Side-chain edits in a nanobody against a DUF6292 protein

The target was a DUF6292 domain-containing protein from Pseudonocardiaceae.

Target sequence: MSGLIDTDLEFWFQRGLRAYLGEVARALGFGLESCTVDVDVPVSAYLAVDWRLRRFPERDVALLWDEVHGWAVAVEAACGEEMIVLSYLGGEDILPPPREVVRFLAALRAGTREPDRPGSPVLRRAGRHQELLPLLPAR

Starting nanobody, numbered sequentially rather than by an antibody scheme: QLQLVESGGGLVQAGGSMRLSCAASGTISNRAVGWHRQAPGKQRELVAKIFEDWTYIDDSVKGRFTISRDNTKNTVYLQMNSLKVEDTAVYYCAAKQPFFSRYEYWGQGTQVTVSS

The two are predicted to dock like this:
Amino acid sequence: MSGLIDTDLEFWFQRGLRAYLGEVARALGFGLESCTVDVDVPVSAYLAVDWRLRRFPERDVALLWDEVHGWAVAVEAACGEEMIVLSYLGGEDILPPPREVVRFLAALRAGTREPDRPGSPVLRRAGRHQELLPLLPAR
Amino acid sequence: QLQLVESGGGLVQAGGSMRLSCAASGTISNRAVGWHRQAPGKQRELVAKIFEDWTYIDDSVKGRFTISRDNTKNTVYLQMNSLKVEDTAVYYCAAKQPFFSRYEYWGQGTQVTVSS
């Protein structure tokens, strides 16, 4: 592949990923300004949540996504800037429909799903994010 | 707060070898860790990076440098072979937070000087 073709694939990947994250944010009632994307290895994203969980009233909540582990809900550690993952969405779909992410977050908020703090699921290997392009929205 | 300490730098003649170590105060097995260098008057540049089984080596040092880690020691290594005078720089280790790259932790650096 030429360098020009590689640049085109990265451009379309970043547009597609941001479009997908925008769909998730919109479905949650958040603006795109709540999204941060890092196209690195692993490719990852952070969505700020503007409310807090009853069990962690003094901690900010975030949705995290990365190309290996998928979606997770996390809270910020009290003593630092590190995230503490409460639950992974799980399943085998690295880019599930936005409504599945909405259901996941809503269940944790409502208490019908308990934080379980499992080990990180491995849905795919890092460093091949271009494989995700066909799964992303066309933009 | 994760702390990183670089070691292994010093003076070496061109053509020689040197291994740098980046020791972490906590677990780094789930973090992307990179080696950067900054020569006098130049911008800091990424030299090598490791995440799980994935590695990156910059074209300027490909074939001469390798990166590896020992998770039992929370340490990442940069093996530098066939050193050139232009490799002279302060070498820094950096690690990202797990699951989010909003912030990186940096060491204080170790000087590598390659004499002709």

All structures and effects on binding described here came from computation, and none was measured.

The first design carried K96Y in the nanobody's CDR3, and predicted affinity stayed about the same. K96 had formed salt bridges with target D38 and D40, whereas the tyrosine found no lasting partner. Elsewhere, binder F51 gained packing against target V68, binder E52 against target H69, and binder Q97 a hydrogen bond to the backbone of target M83, while binder F99 left target V85. The gains may have offset the losses. The starting nanobody remained the incumbent, the best design so far and the base for the next edit.

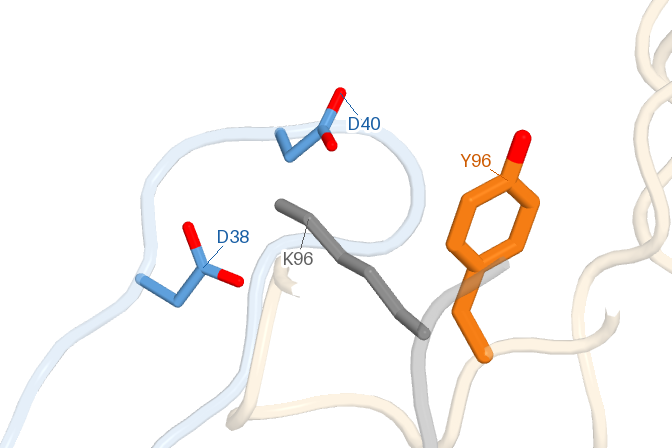
K96Y beside target D38 and D40, with the old side chain in gray, the new one in orange and target residues in blue. Dashes in these pictures mark polar contacts in a single prediction; the text follows the consensus of the predictions, so the two can differ.

With A32F, in CDR1, predicted affinity fell sharply. The alanine had only grazed target V41, and with phenylalanine the nanobody could not be placed reliably on the target. A residue that makes little contact may still need to be small, and there was probably no room here for a ring. The edit was dropped.

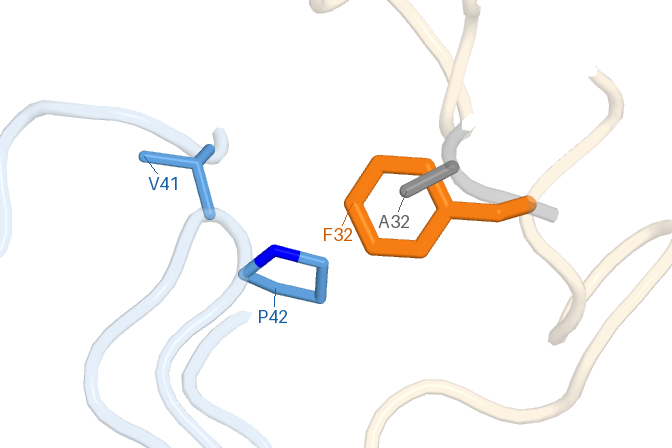
A32F with target V41 and P42.

The CDR3 edit R102Y left predicted affinity essentially unchanged. The arginine had made no consistent contact. The tyrosine packed against target T36, but binder F100 lost its own packing there, so the design seemed merely to trade one contact for another. The incumbent kept R102.

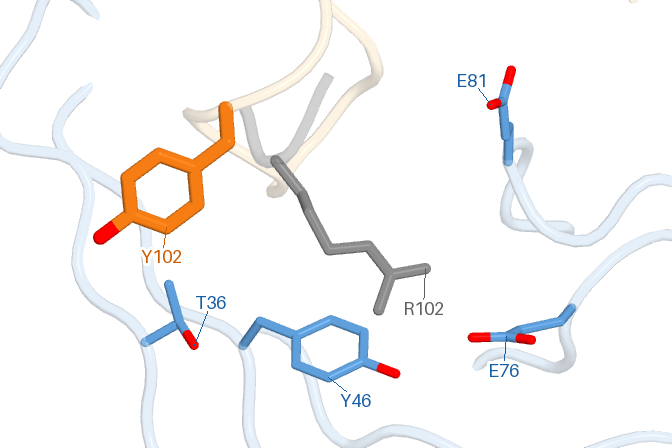
R102Y with target T36, Y46, E76 and E81.

F51I, in CDR2, gave a design about as likely to bind as the incumbent, by the model. Isoleucine, also hydrophobic, preserved the phenylalanine's packing against target P42. The pose shifted, bringing hydrogen bonds from binder N30 to target Y88 and from binder K49 to the backbone of target V41, plus packing of binder E52 against target V122. Binder F99 and F100, however, lost touch with target V85 and T36, respectively. The edit was not kept.

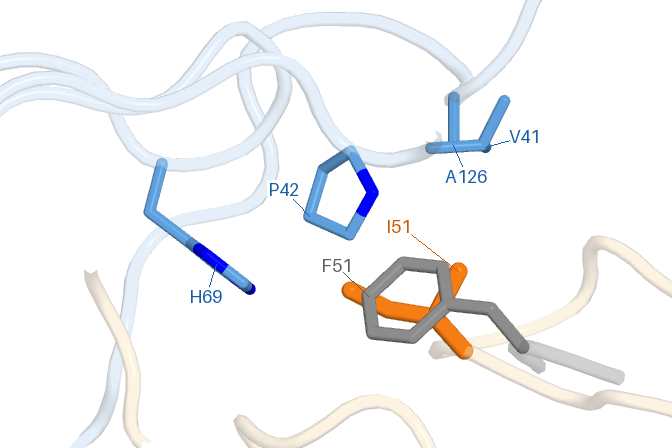
F51I with target V41, P42, H69 and A126.

The next design combined K96H and F100V in CDR3, and predicted affinity fell. K96 had paired with target D38 and D40, and F100 had rested against target T36 and Y46; the variant had no dependable pose. Since losing the lysine had been tolerated in K96Y, the smaller side chain at position 100 was a plausible cause, but neither edit was tested alone. Both were discarded.

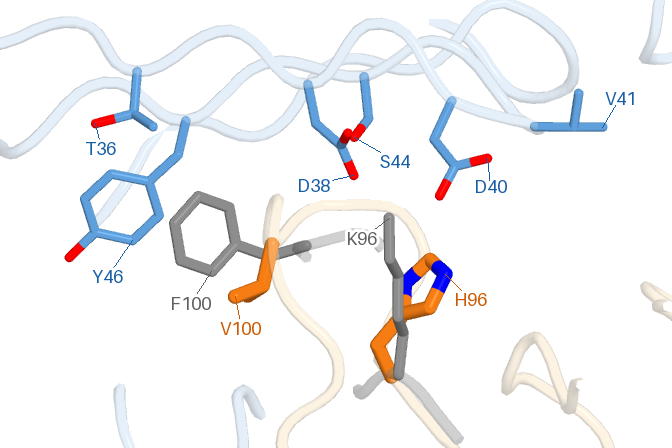
K96H and F100V with target T36, D38, D40, V41, S44 and Y46.

W54M, in CDR2, was expected to reduce affinity greatly. The tryptophan had packed against target V41, and with methionine no convincing complex emerged. Methionine is also hydrophobic, and that contact alone did not explain so large a loss. W54 stayed in the incumbent.

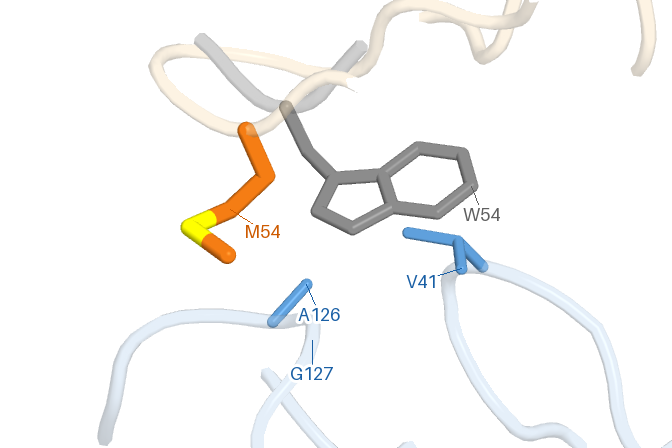
W54M with target V41, A126 and G127.

K49W, also in CDR2, made the nanobody much less likely to bind, by the model. The lysine had formed a salt bridge with target D40, and the variant could not be positioned with confidence. Tryptophan removed the positive charge and added a bulky ring beside an acidic loop residue, either of which could have been costly. The lysine was retained.

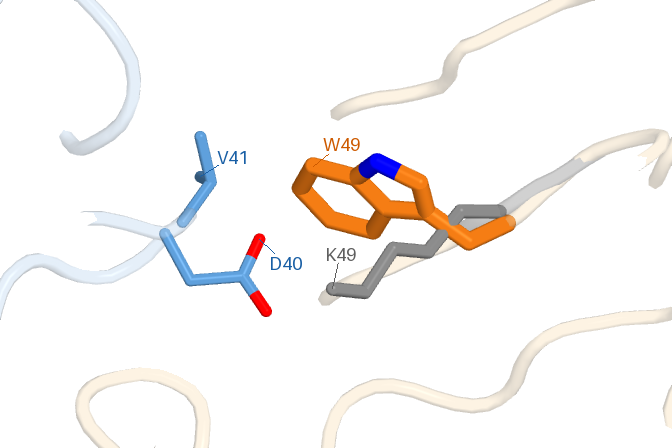
K49W laid onto the earlier design's pose, with target D40 and V41.

Predicted affinity also fell with F99H in CDR3. The phenylalanine had lain against target L64, H69, V85 and Y88, while the histidine variant had no well-defined pose. A smaller, more polar ring probably suited this largely hydrophobic patch less well. The incumbent was unchanged.

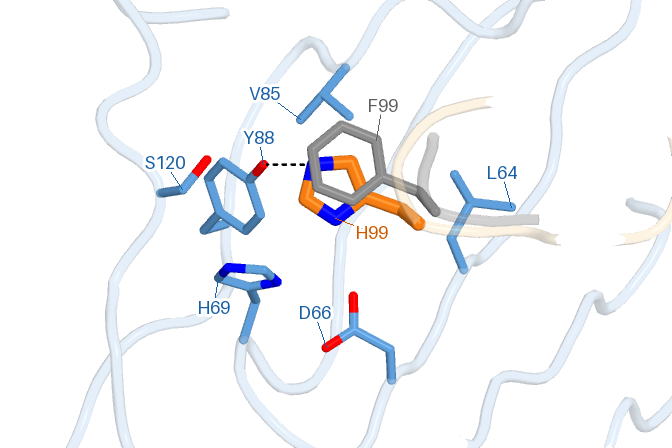
F99H with target L64, D66, H69, V85, Y88 and S120.

Together, the CDR3 edits Q97K and Y103P were expected to reduce affinity. Q97 had hydrogen-bonded to the backbone of target E81 and packed against target E82, and Y103 had just brushed E81. The new complex was too uncertain to assign contacts. Lysine might have failed to replace the glutamine's hydrogen bond, or proline might have distorted the loop by restricting its backbone. Neither edit was carried forward.

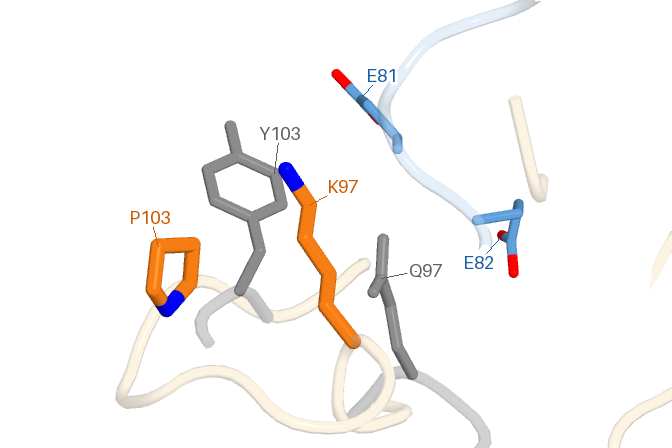
Q97K and Y103P with target E81 and E82.

With E52Y, in CDR2, predicted affinity rose sharply. The glutamate had scarcely reached target H69. The tyrosine packed against target V68, H69 and V122 and also hydrogen-bonded to H69. An aromatic ring with a polar tip appeared well matched to a site of valines and histidine. Nearby, binder N30 gained a hydrogen bond to target S120, binder K49 gained one to the backbone of target V41, and binder F51 packed against target V68. This design became the incumbent.

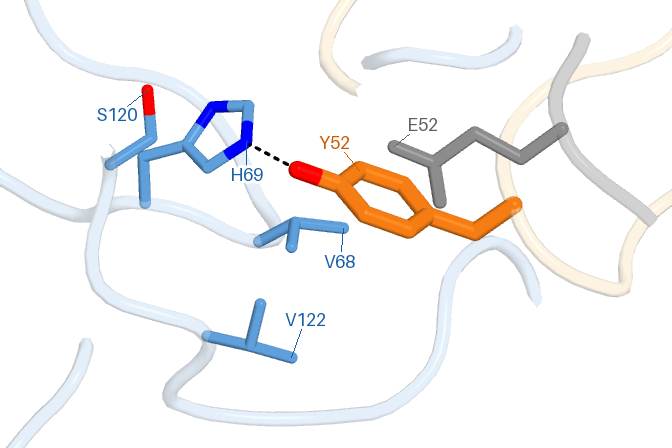
E52Y with target V68, H69, S120 and V122.

On that background, the CDR2 edit K49L was expected to reduce affinity severely. The lysine had held both the salt bridge to target D40 and the hydrogen bond to the backbone of target V41. Leucine's side chain can form neither, and no reliable pose was found. Taken with K49W, this suggested that losing the charged amino group mattered more than adding bulk. The edit was rejected.

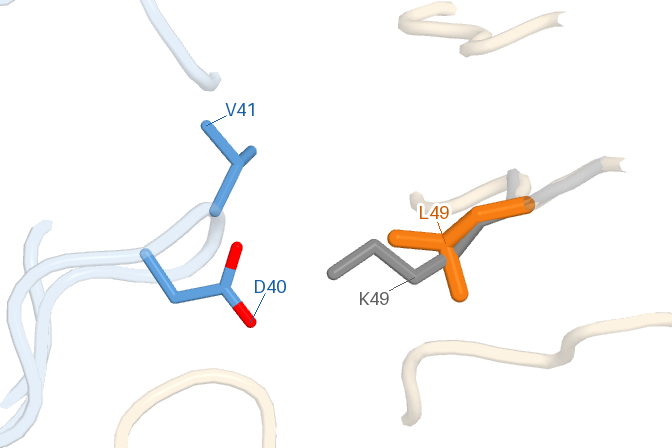
K49L laid onto the earlier design's pose, with target D40 and V41.

D53P in CDR2 and F99M in CDR3 together made binding far less likely, by the model. In the incumbent, D53 had lightly touched target R125, and F99 had come to rest against target L64 and M83. The variant adopted a different pose, with P53 against L64 and M83 and M99 against target R18 and V37. These new contacts reflected a rearranged complex, which could not be attributed to either edit alone. Both were set aside.

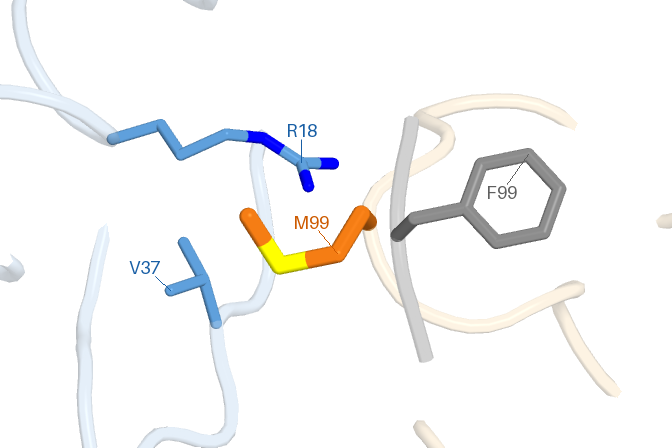
F99M with target R18 and V37, the old binder laid onto the new pose.

When N30T in CDR1 was paired with Q97K in CDR3, predicted affinity fell. N30 had hydrogen-bonded to target S120, and Q97 to the backbone of target E81. T30 only skimmed target H69 and S120, and K97 hardly met E81, forming no salt bridge despite its charge. The lost hydrogen bonds offered a likely explanation, although their shares were unknown. The incumbent kept both amides.

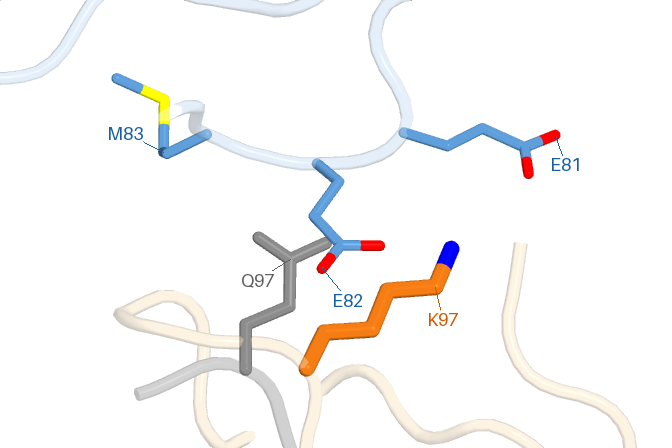
Q97K with target E81, E82 and M83.

F99W, in CDR3, was expected to enhance affinity. Tryptophan kept the phenylalanine's packing against target L64 and M83, extended it to target V85 and hydrogen-bonded to target D66, with a backbone hydrogen bond to target S44 as well. Its large ring and NH group seemed to suit a hydrophobic patch with an acidic edge. Binder Q97 and P98 gained packing against target M83 and P42, respectively, although binder K96 lost its salt bridge to target D40 and Q97 its bond to the backbone of target E81. F99W joined E52Y in the new incumbent.

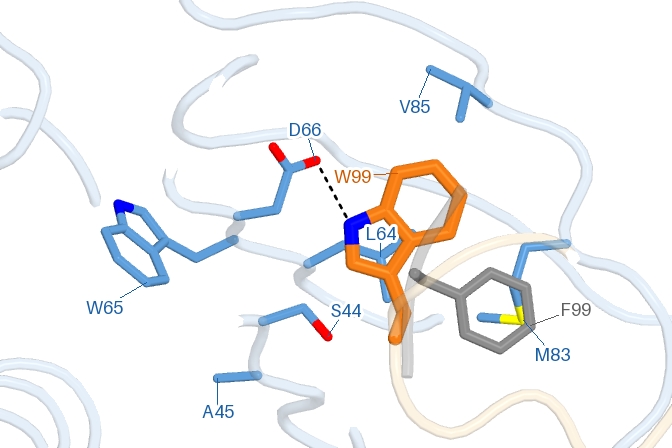
F99W with target S44, A45, L64, W65, D66, M83 and V85.

W54S in CDR2 was combined with E104Q in CDR3, and predicted affinity rose. W54 had by now packed against target V41, A126 and G127, of which serine kept only A126. E104 had lacked a stable partner, whereas Q104 hydrogen-bonded to the backbone of target E81. Binder A32 and K49 gained packing against target P42 and V41, respectively, while binder F51 and Y105 lost theirs against target A126 and E82.

Removing a negative charge near the target's glutamates may have helped, but the edits were not separated. Given the result for W54M on an earlier background, the serine could have been helpful, neutral or a cost outweighed by its partner. Both edits passed into the incumbent.

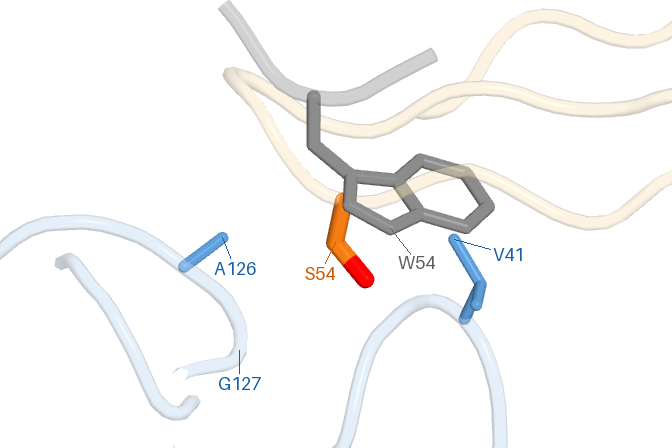
W54S with target V41, A126 and G127.

With R102M, in CDR3, predicted affinity held roughly steady. The arginine had made only glancing contact with target E81, and methionine made none that persisted. As with R102Y, the position appeared to contribute little, and the incumbent stood.

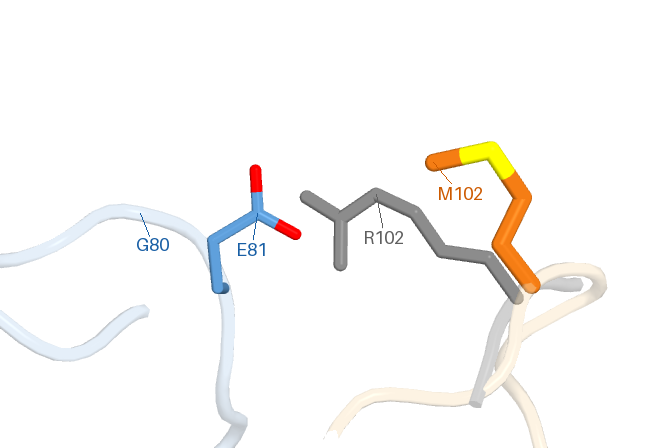
R102M with target G80 and E81.

R31N in CDR1 and W99R in CDR3 together were expected to reduce affinity greatly. R31, salt-bridged to target E82 at the start, had by then only a marginal contact with it. W99 had packed against target L64, W65, M83 and V85 and hydrogen-bonded to target D66. The variant yielded no trustworthy pose. Replacing the large ring with a charged chain on this hydrophobic patch was the likelier cause, though R31N could not be excluded. Neither edit was kept.

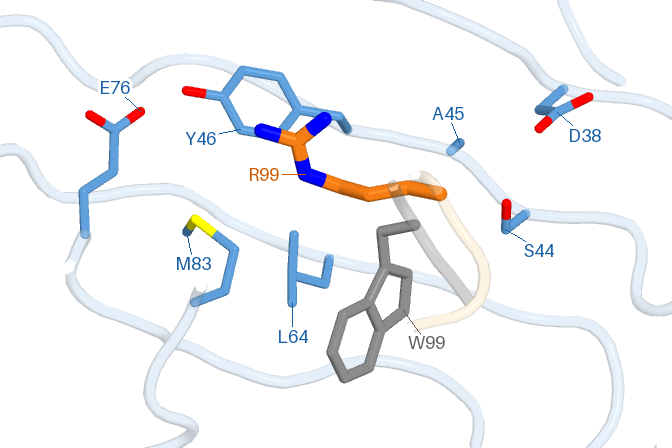
W99R with target D38, S44, A45, Y46, L64, E76 and M83.

The best design overall carried E52Y, W54S, F99W and E104Q. Its predicted affinity was far above that of the starting nanobody, and its interface was modelled with confidence.

Final sequence: QLQLVESGGGLVQAGGSMRLSCAASGTISNRAVGWHRQAPGKQRELVAKIFYDSTYIDDSVKGRFTISRDNTKNTVYLQMNSLKVEDTAVYYCAAKQPWFSRYQYWGQGTQVTVSS

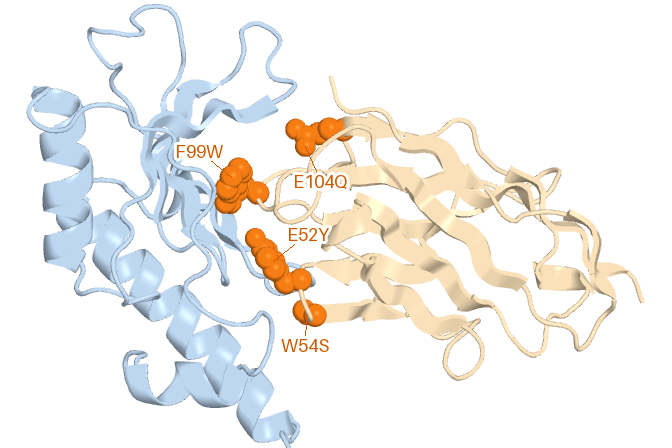
The whole final complex, with the target in pale blue, the binder in pale orange and the side chains that differ from the start as orange spheres.

Taken together, the predictions favored a binder with aromatic side chains that could both pack and hydrogen-bond: tyrosine at position 52 against target V68, H69 and V122, and tryptophan at position 99 against target L64, W65, M83 and V85, beside D66. They also favored lysine at binder position 49, paired with target D40. Around target P42, they supported a small residue at binder position 32 and accepted either phenylalanine or isoleucine at 51.

Polar contacts surrounded this core in the best design. Binder N30, Q97 and Q104 hydrogen-bonded to target S120 and the backbones of M83 and E81, respectively, and binder D53 formed a salt bridge with target R125, though none of these positions was edited alone. Binder position 102 was tolerant, 96 accepted tyrosine, and 54 gave no simple rule. The predictions argued against a bulky ring at 32, hydrophobic replacements for K49, and a smaller polar or charged side chain at 99. They also disfavored the paired edits that included lysine at 97, valine at 100 or proline at 53 or 103.